Mutations in a nanobody designed against a Bacillaceae transposase

The target was a transposase from Bacillaceae, possibly a single domain of it: MPYHKNKMAAFEAAQNGMRKVTDVYVNLQAMKHDPEFGREVKRFWEEINEAYQQVENADEVASEHQREQLSEFRETLKQYVSELNEYNDLR

The starting nanobody, numbered sequentially along its chain, was: EVQLVESGGGLVQAGESLRLSCAASGSISGFTIMGWYRQPPGKQREGVAAILSSGIPGYAESVKGRFAISKANAKNTVYLQMNSLRPEDTAVYYCKVIVGSRSYWGQGTQVTVSS

Predicted starting complex, target first:
Amino acid sequence: MPYHKNKMAAFEAAQNGMRKVTDVYVNLQAMKHDPEFGREVKRFWEEINEAYQQVENADEVASEHQREQLSEFRETLKQYVSELNEYNDLR
Amino acid sequence: EVQLVESGGGLVQAGESLRLSCAASGSISGFTIMGWYRQPPGKQREGVAAILSSGIPGYAESVKGRFAISKANAKNTVYLQMNSLRPEDTAVYYCKVIVGSRSYWGQGTQVTVSS
């Protein structure tokens, strides 16, 4: 029972982490010329790293179905990193 | 290859609502991110909302609480419900889809909000 609750809580934390990083991703796309852009880039990296940790924590206790969804989350995080690196390299 | 067709734009008065649709054709198995961008008159394109394959959404701060992104997986379609529209929401709205490492853009739909 407690393990089962922790499993659900860990997966929900990963979902919330993905929501937070996605909000920052969209805001970053809306503020390219804003003086606060650099601060938002730093926040993007922080949220990416936090989401990776939450996904790893959830994967330790994930069901097979949850593991498939966590794999999709990792692919999304890889895409976010790729886009941010391309932006920095082209600046 | 993915082709995107936006619809639902138009002219409305401030405070009214519109719903945009973006239908993706072709094979989009495992798309990663689908979203909406907009280009206001005389400005550069900016992000509005995104939705992940899992259904998790994200929003620009300027539209949070007013806009809602959703999708219908069976139809390969994403929607943008725009409520409480303001003149500053006037823009050409573009759908963007990321599938694997490839990005695809629609041709855009005009939204004009008069005061």

All structures and outcomes reported here are predictions from a structural model, plausible but not verified by experiment.

The first mutant changed G to A at position 58, in CDR2 of the nanobody, and gave a large predicted loss against the starting design. G58 had made only glancing contact with target T22, D23 and V26, yet with alanine the complex could not be modelled reliably. Glycine has no side chain, so the backbone here may have lain too close to the target helix to admit even a methyl group.

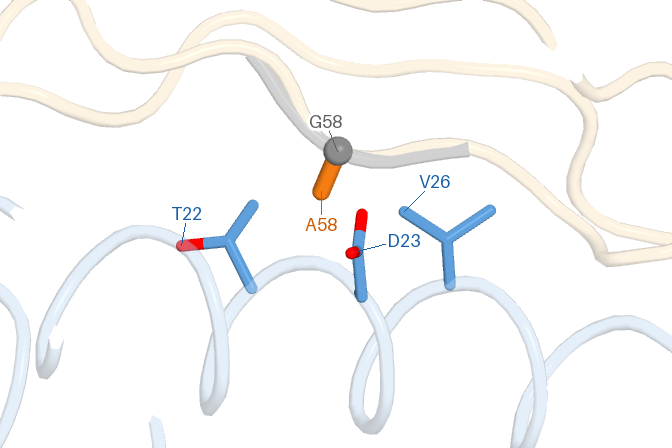
G to A at position 58, overlaid on the earlier pose, with the old residue in gray, the new one in orange and target T22, D23 and V26 in blue. Throughout, dashed lines are the polar contacts of just the one model drawn; only those that persist from model to model count as bonds in the text.

Changing I to L at position 33, in CDR1, was computed to be neutral and was not kept. Isoleucine had rested against target T76 and Y80, whereas leucine met Y25 and Y80. The two equally sized hydrophobic residues apparently traded one contact for another of similar value.

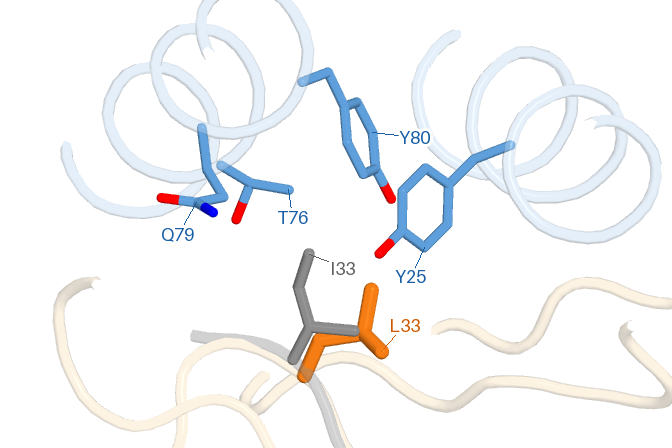
I to L at position 33, with target Y25, T76, Q79 and Y80.

The mutation of T to S at position 32, also in CDR1, brought no appreciable predicted change, and threonine stayed. T32 had lain against target T76, while serine, which lacks its methyl group, made no consistent contact. That interaction therefore seemed to contribute little in the starting design.

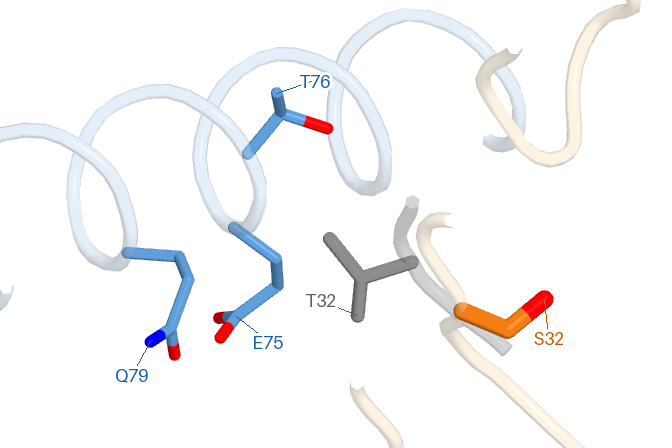
T to S at position 32, with target E75, T76 and Q79.

A double mutant, S to E at position 54 in CDR2 and K to L at position 96 in CDR3, was computed to be strongly unfavorable. S54 had grazed target F73, and K96 had grazed target Y25 and E83. The mutant had no dependable placement on the target. A carboxylate beside an aromatic ring, or removal of a positive charge near a glutamate, could each have been costly, but their effects could not be separated.

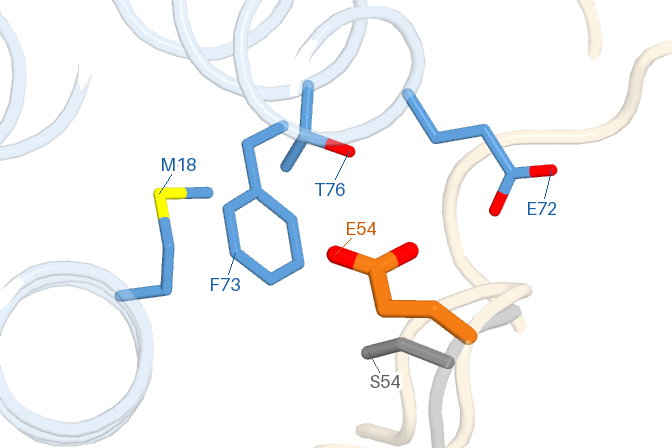
S to E at position 54, with target M18, E72, F73 and T76.

Mutating L to M at position 52, in CDR2, produced a predicted loss. Methionine preserved the contacts that leucine had made with target M18 and T76 and also reached F73, so the contacts alone did not explain the result. A flexible, unbranched chain may have been less suited to this largely hydrophobic patch than a compact, branched one.

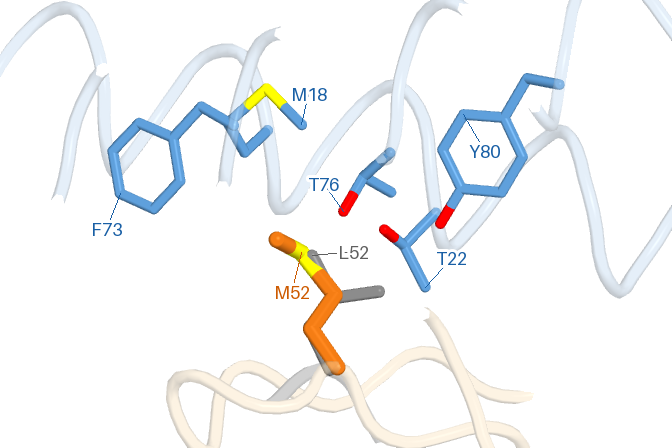
L to M at position 52, with target M18, T22, F73, T76 and Y80.

The change of I to H at position 56, in CDR2, led to a large predicted loss. I56 had nestled among target Q15, M18, R19 and F73, and with histidine no convincing binding mode emerged. The methionine, the phenylalanine and the aliphatic stems of the glutamine and arginine probably offered a nonpolar surface that a flat, polar ring matched poorly.

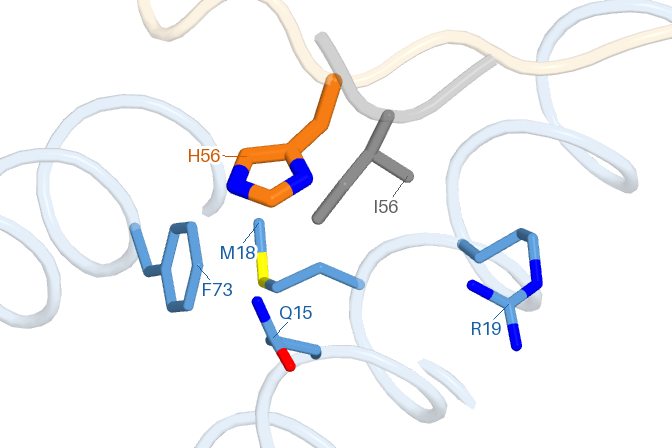
I to H at position 56, with target Q15, M18, R19 and F73.

A mutant carrying L to Y at position 52 was computed to be highly unfavorable. Leucine had sat against target M18 and T76, but the tyrosine mutant could not be positioned with confidence. Its rigid, hydroxyl-bearing ring was probably too large for the space between the nanobody and the target helices.

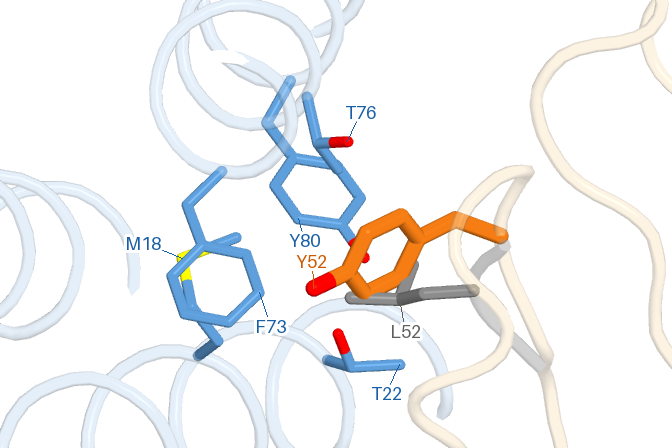
L to Y at position 52, with target M18, T22, F73, T76 and Y80.

Changing G to N at position 58 resulted in a large predicted loss. The light contact of glycine with target T22, D23 and V26 gave way to an uncertain complex. Asparagine could in principle hydrogen bond to threonine or aspartate, but, as with alanine, there appeared to be no room for a side chain.

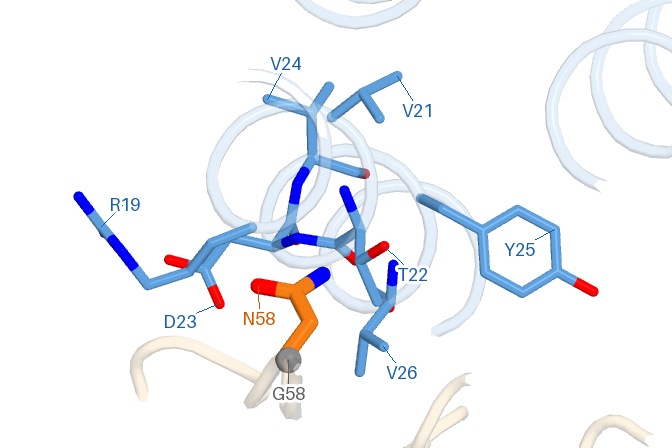
G to N at position 58, overlaid on the earlier pose, with target residues including R19, T22, D23 and V26.

The mutation of I to T at position 56 was computed to be unfavorable. Threonine retained contact with target M18 and R19 but lost Q15 and F73. It shares the beta branch of isoleucine while being shorter and more polar, so it likely fitted the site but covered less of its nonpolar surface.

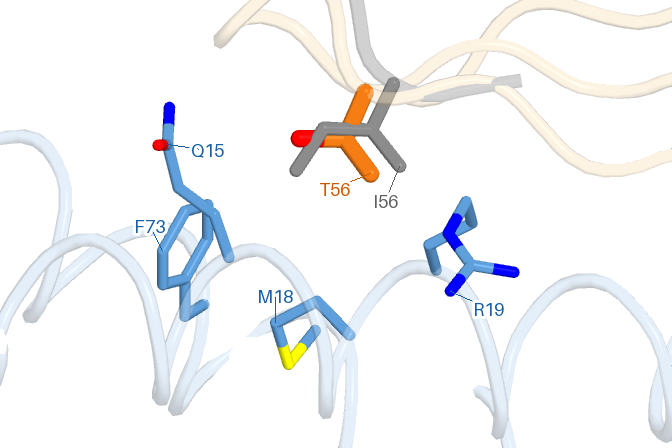
I to T at position 56, with target Q15, M18, R19 and F73.

For G to F at position 58, the predicted loss was large. Glycine had skimmed target T22, D23 and V26, whereas phenylalanine left the nanobody without a credible bound position. Any hydrophobic benefit near the valine was presumably outweighed by crowding against the helix.

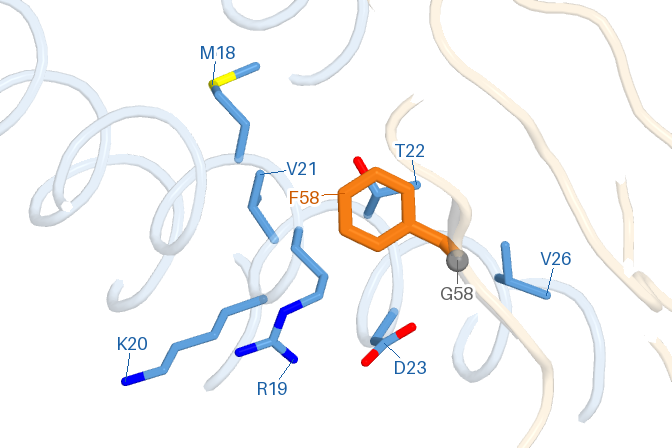
G to F at position 58, overlaid on the earlier pose, with target residues including M18, R19, T22, D23 and V26.

Two CDR2 mutations made together, A to L at position 50 and I to E at position 56, were computed to be strongly unfavorable. A50 had brushed target T22 and V26, and I56 had engaged target Q15, M18, R19 and F73. No reliable complex was obtained, although glutamate might have paired with the arginine. Extra bulk at position 50, a charge in the nonpolar site at position 56, or both may have been responsible.

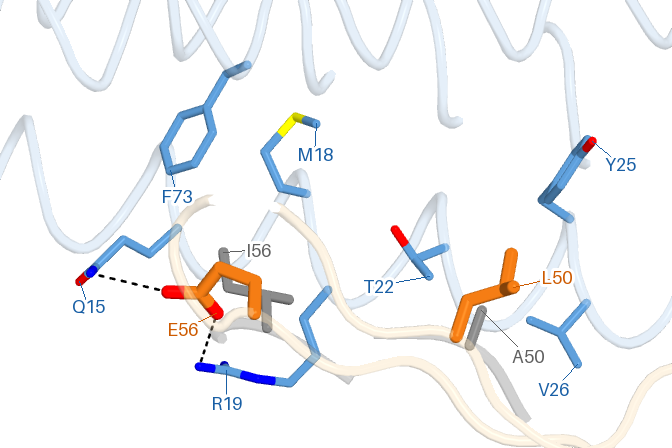
A to L at position 50 and I to E at position 56, with target Q15, M18, R19, T22, Y25, V26 and F73.

Mutating G to T at position 58 caused a large predicted loss. In place of the close approach to target T22, D23 and V26, there was no well-defined binding mode. Threonine branches right next to the backbone, where space seemed to be scarce. The starting design was still the running best.

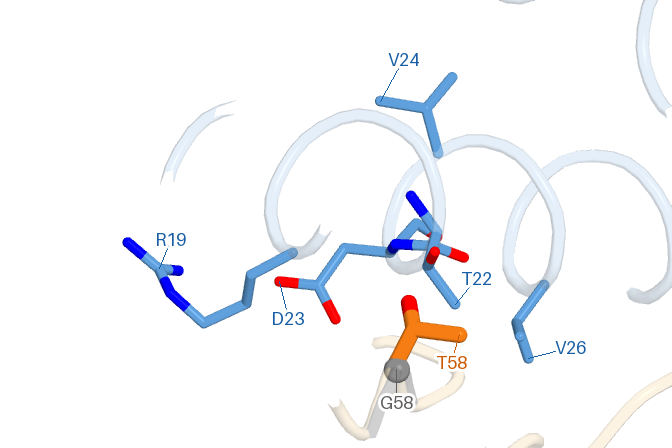
G to T at position 58, overlaid on the earlier pose, with target R19, T22, D23, V24 and V26.

The change of S to N at position 53, in CDR2, gave a predicted gain, and this mutant became the running best. Serine had formed a hydrogen bond with target E72, whereas asparagine made only marginal contact with it. The contacts did not account for the gain, though they suggested that this hydrogen bond was dispensable.

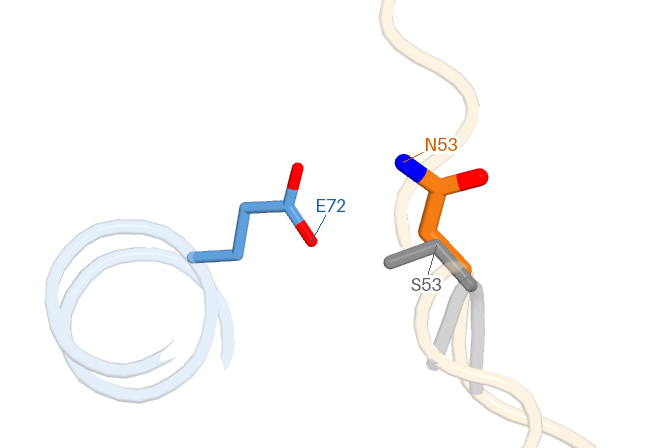
S to N at position 53, with target E72.

With N53 carried forward in the nanobody, I to F at position 56 was computed to be highly unfavorable. Isoleucine had fitted against target Q15, M18, R19 and F73, but the phenylalanine mutant could not be placed reliably. Hydrophobicity alone was evidently insufficient. Together with the histidine and threonine mutants, this pointed to a site that preferred an aliphatic side chain of about the size of isoleucine.

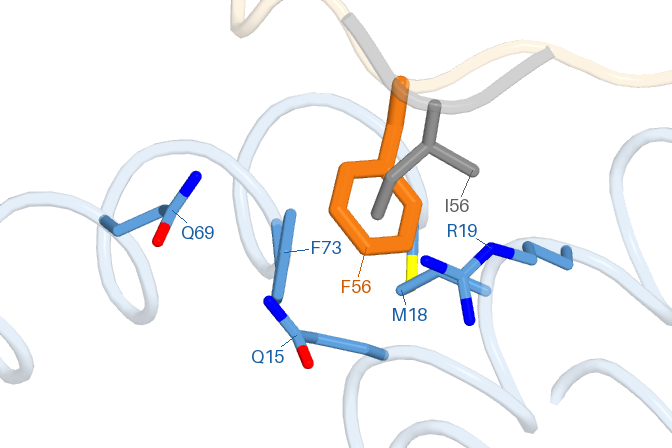
I to F at position 56, with target Q15, M18, R19, Q69 and F73.

Changing L to I at position 52 was computed to be favorable, and I52 joined N53 in the running best. Isoleucine kept the contacts with target M18 and T76 and added F73. Elsewhere, nanobody T32 and I33 both gained contact with target Q79, and nanobody Y59 gained a backbone hydrogen bond to target N27. Methionine had also reached target F73 and fared worse, so that contact was an unlikely explanation on its own. The compact, beta-branched shape may instead have let the whole binding face settle more closely than leucine, methionine or tyrosine allowed.

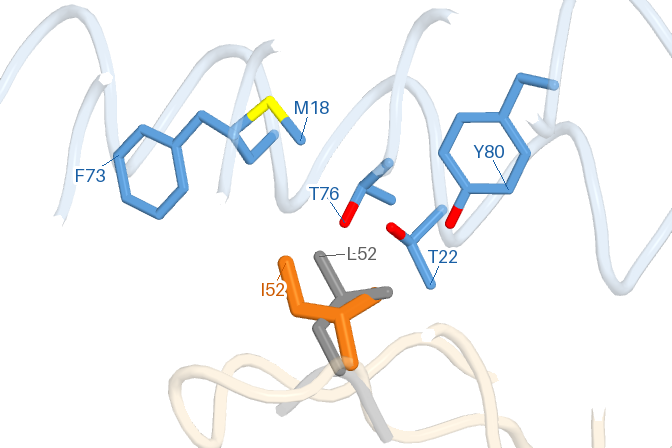
L to I at position 52, with target M18, T22, F73, T76 and Y80.

A mutant combining I to F at position 33 in CDR1 with I to H at position 98 in CDR3 showed a large predicted loss and was set aside. I33 had contacted target Q79 and Y80, while phenylalanine contacted Y25 and Y80. H98 preserved the contact of I98 with target Q79 and added a hydrogen bond to target E83, which also formed a salt bridge with nanobody K96. However, nanobody T32 lost target T76 and Q79, and nanobody Y59 lost its backbone hydrogen bond to target N27. The new rings may have shifted the nanobody at a cost that the added polar contacts did not repay, but neither mutation was tested alone.

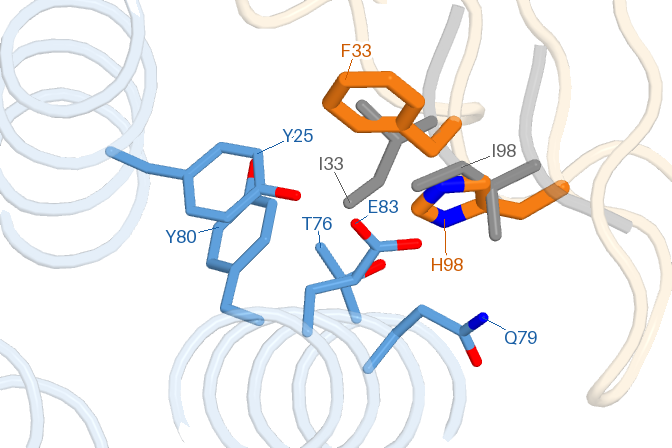
I to F at position 33 and I to H at position 98, with target Y25, T76, Q79, Y80 and E83.

The pairing of S to P at position 54 in CDR2 with S to G at position 101 in CDR3 yielded a predicted gain, and both entered the running best. Proline lay against target F73, which S54 had only grazed, while nanobody I52 lost its contact with that ring. G101 lightly touched target Q79, whereas S101 had made no consistent contact. Proline may have supplied a nonpolar surface for the phenylalanine and stiffened CDR2, and glycine may have eased the conformation of CDR3. The gain could not be assigned to either one.

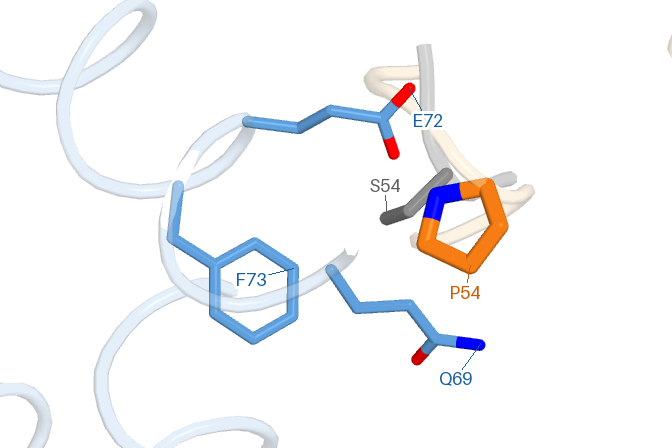
S to P at position 54, with target Q69, E72 and F73.

Together, I to M at position 52 and G to F at position 58 were computed to be strongly unfavorable. I52 had rested on target M18 and T76, and G58 had skimmed target T22, D23 and V26, but the double mutant gave no trustworthy complex. Each new residue had been unfavorable alone in the starting design, where F58 had been enough to leave the binding mode undefined.

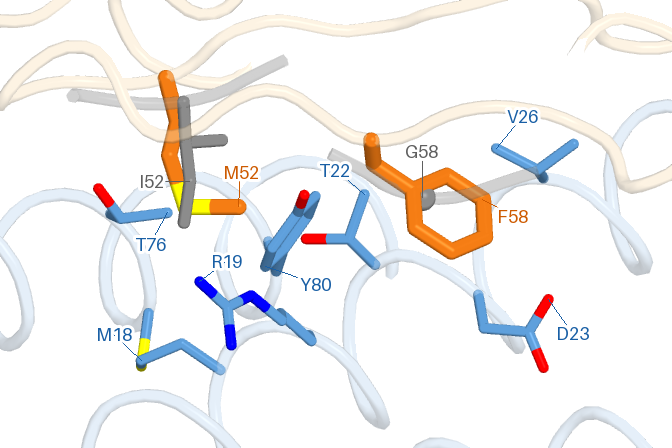
I to M at position 52 and G to F at position 58, with target M18, R19, T22, D23, V26, T76 and Y80.

The mutation of G to I at position 58 gave a large predicted loss, leaving the running best unchanged. Glycine had still lain lightly against target T22, D23 and V26, and with isoleucine the placement of the nanobody became uncertain. The mutations accepted elsewhere had apparently opened no space here.

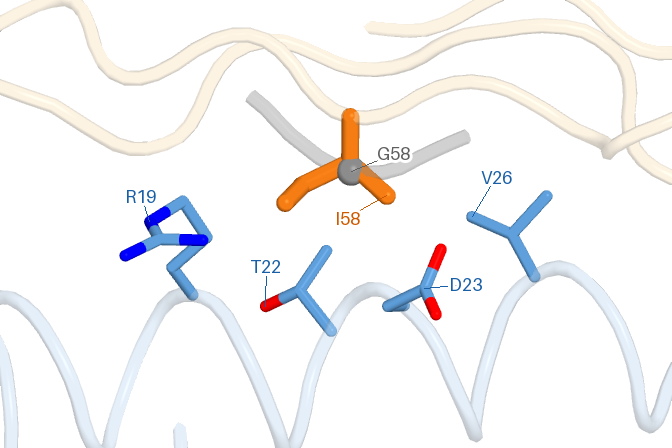
G to I at position 58, with target R19, T22, D23 and V26.

The best design overall carried L to I at position 52, S to N at position 53, S to P at position 54 and S to G at position 101. It showed a large predicted gain over the starting design, and its interface was modelled with confidence.

Its sequence was: EVQLVESGGGLVQAGESLRLSCAASGSISGFTIMGWYRQPPGKQREGVAAIINPGIPGYAESVKGRFAISKANAKNTVYLQMNSLRPEDTAVYYCKVIVGGRSYWGQGTQVTVSS

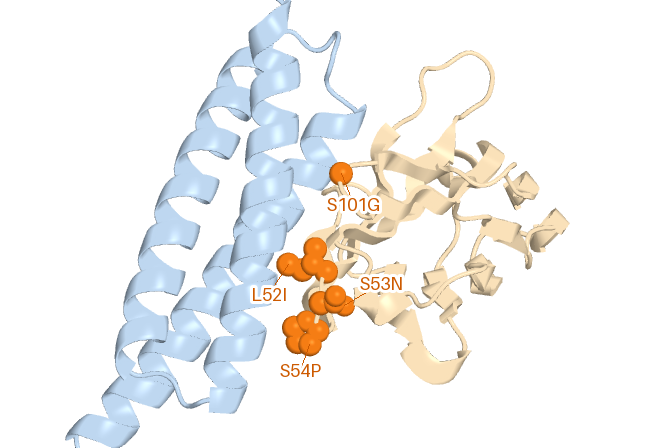
The whole final complex, with the target in pale blue, the nanobody in pale orange and the side chains that differ from the start as orange spheres.

In the final model, the nanobody covered a mostly helical surface of the target. CDR2 supplied the hydrophobic center, with I52 on target M18 and T76, P54 on target F73, and I56 on target Q15, M18, R19 and F73. Alongside it, nanobody T32 met target T76 and Q79, nanobody I33 met target Y25, Q79 and Y80, and nanobody I98 met target Q79. Backbone hydrogen bonds linked nanobody Y59 to target D23 and N27. The framework also took part, although its role was not tested by mutation: Y37 lay against target Q29 and E46 against target A30, Q44 hydrogen bonded to target H33, E61 made a backbone hydrogen bond to target N27, and K64 formed a salt bridge with target D23.

For a binder to this target, the predictions favored above all a closely fitting CDR2. That meant glycine at position 58, where every replacement tried, small or large, polar or nonpolar, brought a large predicted loss despite the sparse contacts of glycine itself. It also meant isoleucine at positions 52 and 56, asparagine over serine at position 53, and proline at position 54 in combination with glycine at position 101. CDR1 tolerated conservative changes, accepting threonine or serine at position 32 and isoleucine or leucine at position 33. The predictions argued against aromatic rings at positions 52 and 56, methionine at position 52 and threonine at position 56. Glutamate at position 54 or 56, leucine at position 50 or 96, and rings at positions 33 and 98 were tested only in unfavorable double mutants, so the case against each was less certain. Overall, the predictions favored compact side chains matched to the available space over bulkier ones or a longer list of contacts.